Client: My target is the ubiquitin-like domain of human TBK1: MVIHVFSLQQMTAHKIYIHSYNTATIFHELVYKQTKIISSNQELIYEGRRLVLEPGRLAQHFPKTTEENPIFVVSRE

My starting nanobody is: EVQLLESGGGEVQPGGSLRLSCAASGFTSRFRIMSWYRQAPGKQREWVSVISRTGIPFYAESVKGRFTISRDNAKNTLYLQMSSLRAEDTAVYYCAKANNLGNVLMDYWGQGTLVTVKP

Structure prediction before any mutation:
Amino acid sequence: MVIHVFSLQQMTAHKIYIHSYNTATIFHELVYKQTKIISSNQELIYEGRRLVLEPGRLAQHFPKTTEENPIFVVSRE
Amino acid sequence: EVQLLESGGGEVQPGGSLRLSCAASGFTSRFRIMSWYRQAPGKQREWVSVISRTGIPFYAESVKGRFTISRDNAKNTLYLQMSSLRAEDTAVYYCAKANNLGNVLMDYWGQGTLVTVKP
């Protein structure tokens, strides 16, 4: 499945290719690979609200994203 | 084409306040995300705040509680109310807006407005 992410600090759009049973931990690693924002610093924003993904949450249970409605990522530091 | 014009910068004392504006001209009704960035002398540009089309704001930790972002969709204008200003807030402030969230989100940039916080 594909999760659309946008980095506010880098001003870049990203497509995160992830298996539906992969966890939020894997998602944060994949975001790190593309953005170089380490997992512990990743703040997620979805539809104008802070999004917190429990480490064991499966990707199939993440909010739906599109290029037009991504998860925004910003670095805490 | 779309043009962004920042204004409202100037010199203030520590603890002072300023209100920055970013006016947009051209075809602007489609902006989904509007954002403020800043660049201090000798430093990389950093993100300050973002606001969605519906008015939901987010702030960098360094400005949270001191700065308020807002937008007036009728005037196509973005604002940044800055208060409790510190020397570290000295920078050129840039308005950025995006009309489409696809592969390019911050399509348009202003020329910047200088904020100087003097001792």
């Amino acid at each position: 499945m594909v999760i659309h992410v946008f980095s506010l600090q880098q001003m870049t759009a990203h497509k995160i290719y992830i298996h539906s049973y992969n966890t939020a931990t894997i998602f944060h690693e994949l975001v790190y690979k593309q953005t170089k924002i380490i997992s512990s610093n990743q703040e997620l924003i979805y539809e104008g609200r802070r999004l917190v993904l429990e480490p064991g949450r499966l990707a199939q249970h993440f909010p739906k994203t599109t290029e037009e409605n991504p998860i925004f990522v910003v670095s805490r530091e | 084409e779309v043009q962004l014009l920042e204004s409202g910068g100037g010199e203030v004392q520590p603890g002072g306040s300023l209100r920055l504006s970013c006016a947009a001209s051209g075809f602007t009704s489609r902006f989904r995300i509007m954002s403020w960035y800043r660049q201090a002398p000798g430093k990389q540009r950093e993100w300050v705040s973002v606001i969605s089309r519906t008015g939901i704001p987010f702030y960098a930790e360094s400005v949270k509680g001191r700065f308020t972002i807002s937008r007036d969709n009728a005037k196509n204008t973005l604002y940044l109310q800055m208060s409790s200003l510190r020397a570290e807030d000295t920078a050129v402030y840039y308005c950025a807006k995006a009309n489409n969230l696809g592969n390019v989100l911050m399509d348009y940039w202003g020329q910047g407005t200088l904020v100087t916080v003097k001792p």

Where do they meet?

Consultant: On target strands bearing hydrophobic F6, M11, I45, F72 and V74, and loops bearing L8 and acidic E47, E67 and E68. Numbering is sequential along each chain, without an antibody scheme. All structures and binding effects here are computed predictions, not measurements.

Client: What does A98G/N103G/L105F do to the nanobody?

Consultant: It makes binding less likely, by the model. Binder L105 in CDR3 originally rests against target F6. The mutant cannot be placed reliably, so contacts offer no explanation.

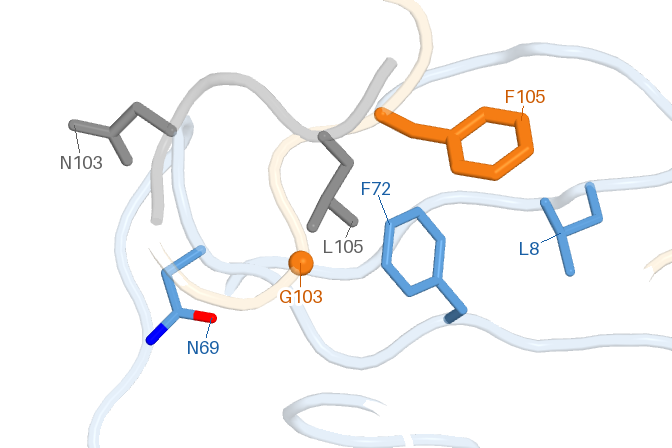
L105F and N103G are overlaid near target L8, N69 and F72, with old side chains gray, new ones orange and target residues blue. Each close-up shows one of several predicted models, with close polar atoms joined by dashes; the text goes by what most predictions agree on, which may be fewer bonds.

Client: And P57T/L101I/D107A?

Consultant: Far more likely to bind, by the model, so it becomes the baseline. T57 grazes target G48, A107 grazes target M11, and position 101 leaves target E67. Binder R32 and I56 gain contacts with target E68 and E47, respectively. Removing an acid near hydrophobic M11 may help, though no swap is isolated.

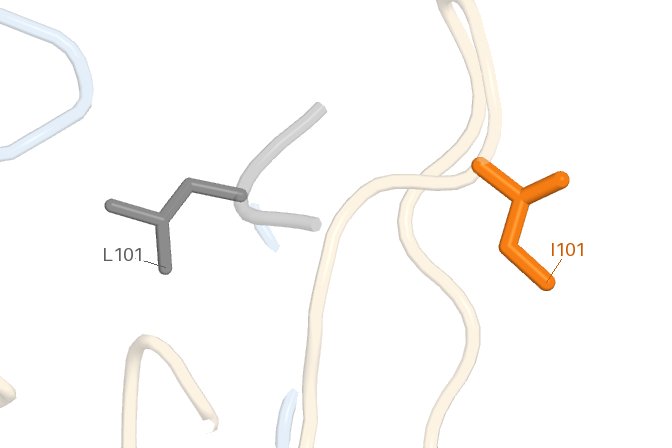
L101I is overlaid with no target residue nearby.

Client: What about R32Y/F58D/A107P?

Consultant: Predicted binding is far less likely, with no dependable pose. In the baseline, R32 meets target E67 and E68, while F58 covers target I45, G48 and R49. Removing a positive charge near acids and adding a negative one beside isoleucine could both hurt.

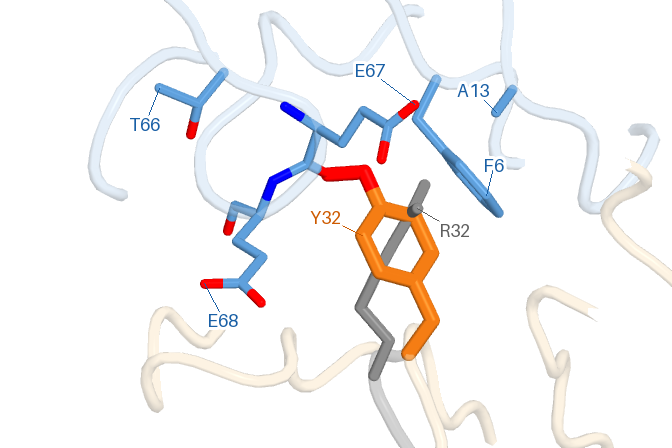
R32Y appears with target F6, A13 and T66–E68.

Client: I33W/S35W/I56H/L105I?

Consultant: The model rates this much less likely to bind and cannot settle its position. Binder I33 already fits against target F6, M11 and F72, with binder S35 nearby, so tryptophans may overcrowd that patch.

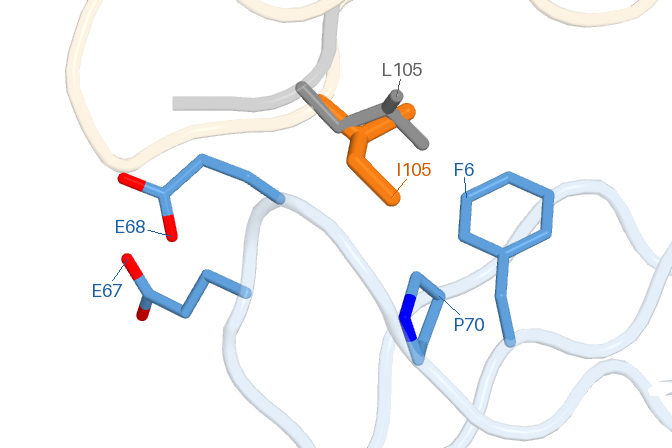
L105I is overlaid near target F6, E67, E68 and P70.

Client: How about T57S/A96Y/A107L?

Consultant: Its modelled chance of binding falls sharply. Both alanines sit by target M11, where larger side chains may not fit, although no trustworthy pose confirms that.

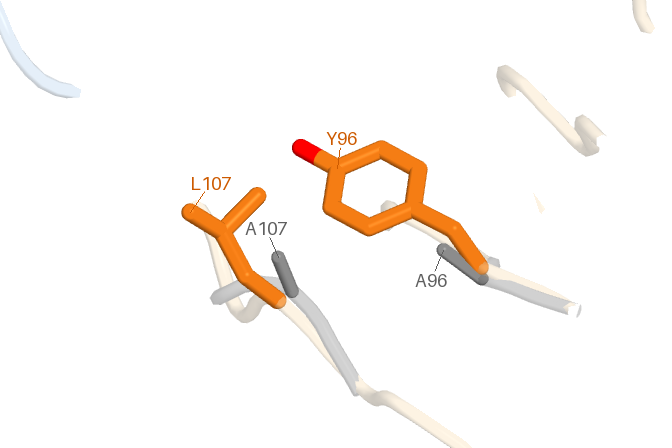
A96Y and A107L are overlaid with no target residue nearby.

Client: And S52Q/F58S/N100Y?

Consultant: This mutant is far more likely to bind, by the model, and is the new baseline. The pose shifts. Where S52 had no stable partner, Q52 hydrogen-bonds to target N69 and the E68 backbone and lies against F72. Binder Y100 hydrogen-bonds to target E67, while S58 only skims the surface F58 covered. Longer polar side chains plausibly reach the acidic loop better.

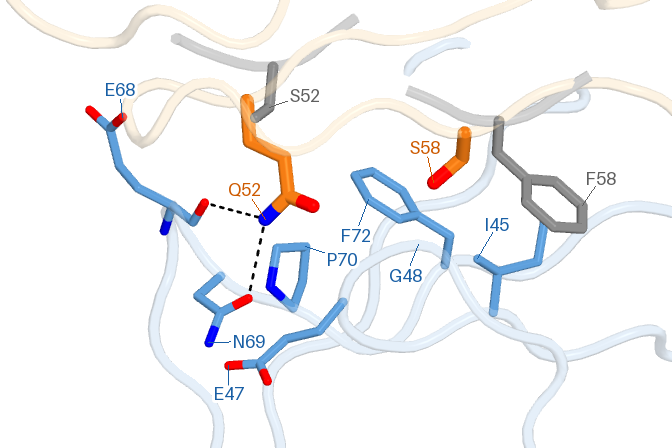
F58S and S52Q appear with target I45, G48, E68, N69 and F72.

Client: Q52P/R53K/I56T/T57A?

Consultant: Much less likely to bind, the model says. In CDR2, P52 still touches target F72 but lacks glutamine's hydrogen-bonding amide, and K53 loses arginine's salt bridge to target E68. That lost hold on the loop probably matters.

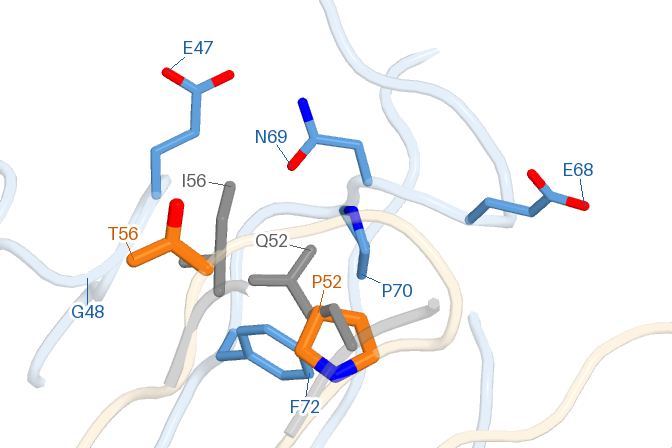
Q52P and I56T appear with target E47, E68, N69 and F72.

Client: What of R53Y/I56R/S58I/A96F?

Consultant: Binding becomes far less likely in the prediction, and the pose is uncertain. Y53 cannot form a salt bridge with target E68, and F96 may crowd target M11.

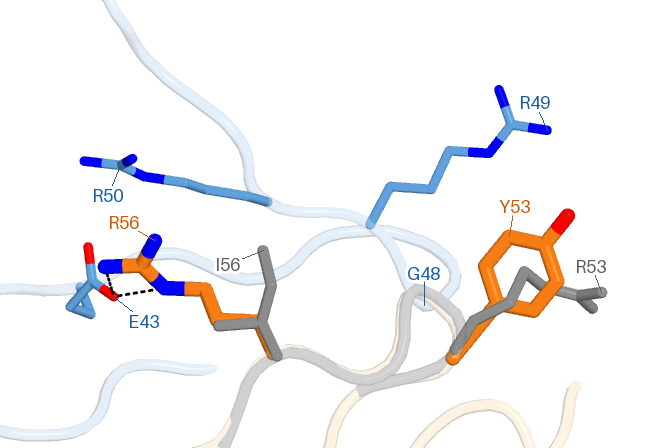
I56R and R53Y are overlaid near target E43 and G48–R50.

Client: R32V/R53K/A98G/Y100W?

Consultant: The model finds it less likely to bind. V32 loses a backbone hydrogen bond to target E68, and G98 loses target F6. W100 lies against target A13 and E67 without tyrosine's hydrogen bond. Any of these losses could contribute.

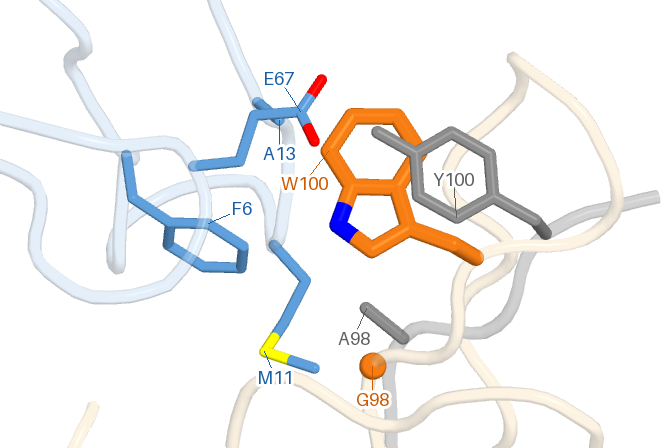
Y100W and A98G appear with target F6, M11, A13 and E67.

Client: And R53K/N103G/L105F?

Consultant: That lowers the predicted likelihood of binding. F105 reaches target F6 and T12 as well as A13, and K53 keeps the salt bridge, but binder F31 leaves target E67 and E68. Broader contact at one position need not improve the whole.

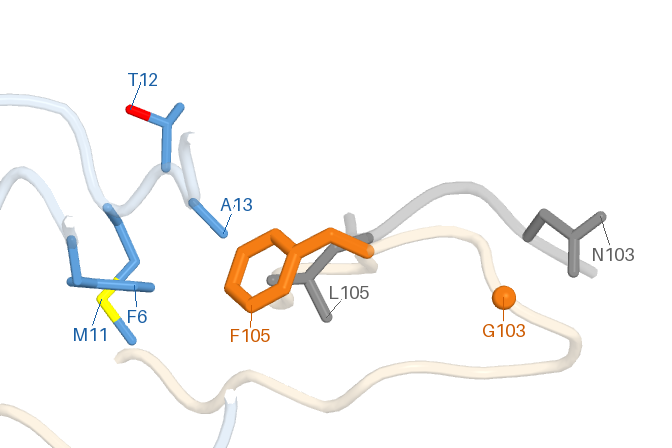
L105F and N103G appear with target F6 and M11–A13.

Client: S29G/R32V/R53K/T54S?

Consultant: Slightly more likely to bind, by the model, and carried forward as the baseline. V32 gives up its position's backbone hydrogen bond, but K53 retains the salt bridge to target E68 and binder R30 gains one, perhaps compensating. G29 and S54 make no lasting contact.

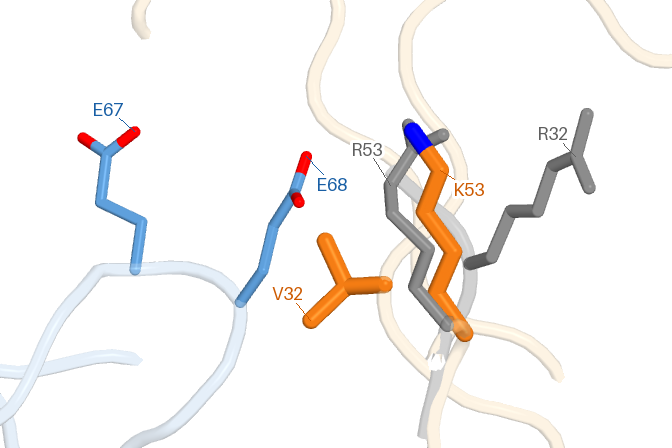
R53K and R32V appear with target E67 and E68.

Client: How does R30E/K53R/I56T fare?

Consultant: It is about as likely to bind, by the model, so the baseline stays. E30 loses the salt bridges to target E67 and E68, while R53 still pairs with target E68 and T56 still meets target E47. Binder R30 thus seems dispensable here.

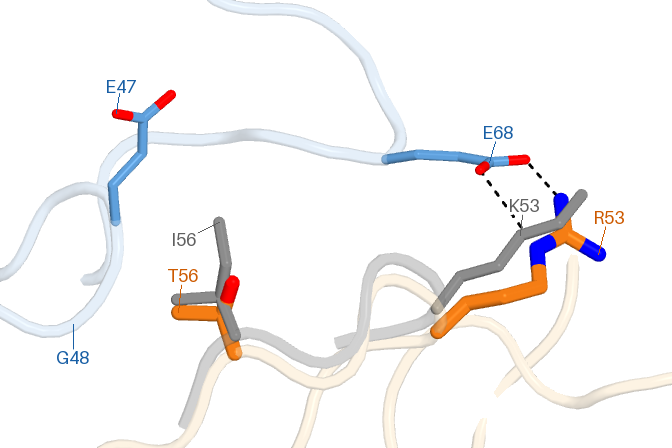
I56T and K53R appear with target E47, G48 and E68.

Client: K53N/I56A/A98S?

Consultant: The computed chance of binding drops steeply. A56 and S98 keep their respective target partners, E47 and F6, but neutral N53 loses target E68. The missing salt bridge is a plausible cause, though hydrophobic contacts also disappear elsewhere.

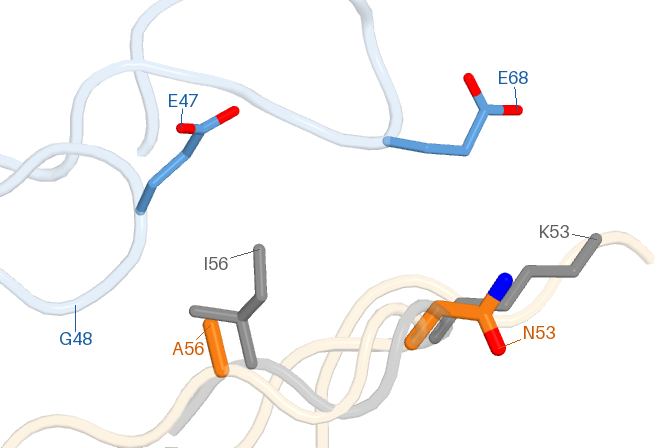
I56A and K53N appear with target E47, G48 and E68.

Client: What about R30N/S58N/L105N?

Consultant: Far less likely to bind, by the model. N58 and N105 hydrogen-bond to the target backbone at G48 and A13, respectively, but leucine's contacts with target F6 and T12 vanish, as do binder R30's salt bridges. Polar bonds may poorly replace hydrophobic cover.

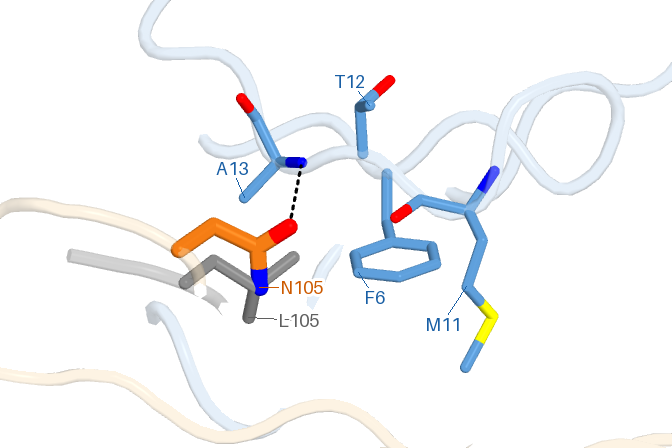
L105N appears with target F6 and M11–A13.

Client: R30N/V50W/K53W/T57L?

Consultant: The model makes binding much less likely and finds no convincing arrangement. Binder V50 nestles against target L8 and F72, where tryptophan may be too large, and the positive partners of target E68 are gone.

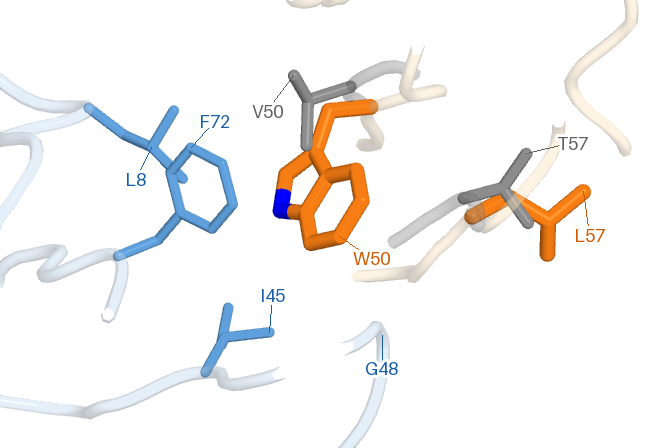
V50W and T57L appear with target L8, I45, G48 and F72.

Client: And R30E/A98G/Y100W?

Consultant: Predicted binding is slightly less likely. E30 loses the salt bridges and G98 leaves target F6. W100 adds target A13, and binder E61 pairs with target R50, possibly softening the loss.

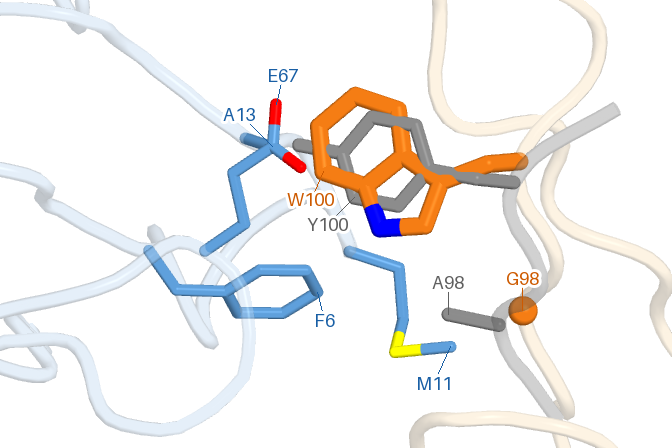
Y100W and A98G appear with target F6, M11, A13 and E67.

Client: R30G/Q52K/S58D/A107P?

Consultant: This is modelled as far less likely to bind, its placement unresolved. K52 may not reproduce glutamine's hydrogen bonds, D58 puts charge near target I45, and P107 could distort CDR3 beside target M11.

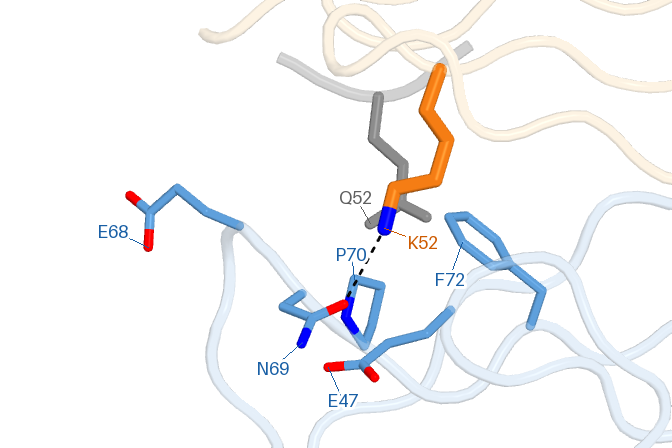
Q52K appears with target E47, E68–P70 and F72.

Client: And R30N/Q52Y/T57L?

Consultant: By the model, binding is far less likely. Tyrosine may not fit where binder Q52 meets target E68, N69 and F72, but without a reliable pose that remains an inference.

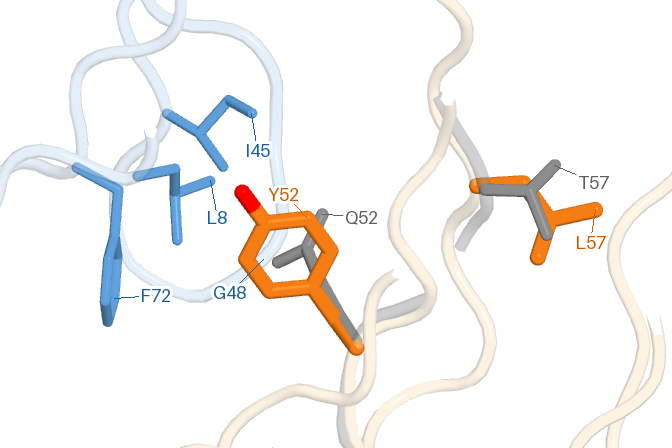
Q52Y and T57L are overlaid near target L8, I45, G48 and F72.

Client: Which design comes out best?

Consultant: The one combining P57T/L101I/D107A, S52Q/F58S/N100Y and S29G/R32V/R53K/T54S. It has a confidently predicted interface and is far more likely to bind than the start, by the model: EVQLLESGGGEVQPGGSLRLSCAASGFTGRFVIMSWYRQAPGKQREWVSVIQKSGITSYAESVKGRFTISRDNAKNTLYLQMSSLRAEDTAVYYCAKANYIGNVLMAYWGQGTLVTVKP

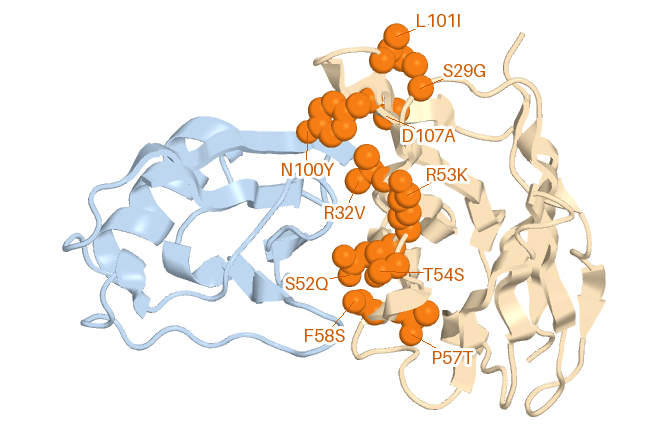
The final complex shows the target in pale blue, the binder in pale orange and changed side chains as orange spheres.

Client: So what does this target want?

Consultant: The predictions favor snug hydrophobic cover over target F6, L8, M11 and F72. The binder supplies it through aliphatic I33, V50 and L105, small A96, A98 and A107, and the framework aromatics Y37, W47 and W109, which no swap tests.

For the target's E67–N69 loop, they favor binder glutamine at 52, lysine or arginine at 53, and probably tyrosine at 100, with arginine at 30 optional.

Since the swaps come in groups, advice on single positions is inferred. The predictions lean against bulky aromatics at binder 33, 35, 50 and 96, aspartate at 58, proline at 107, a polar residue at 105, replacing Q52, and removing the positive charge at 53.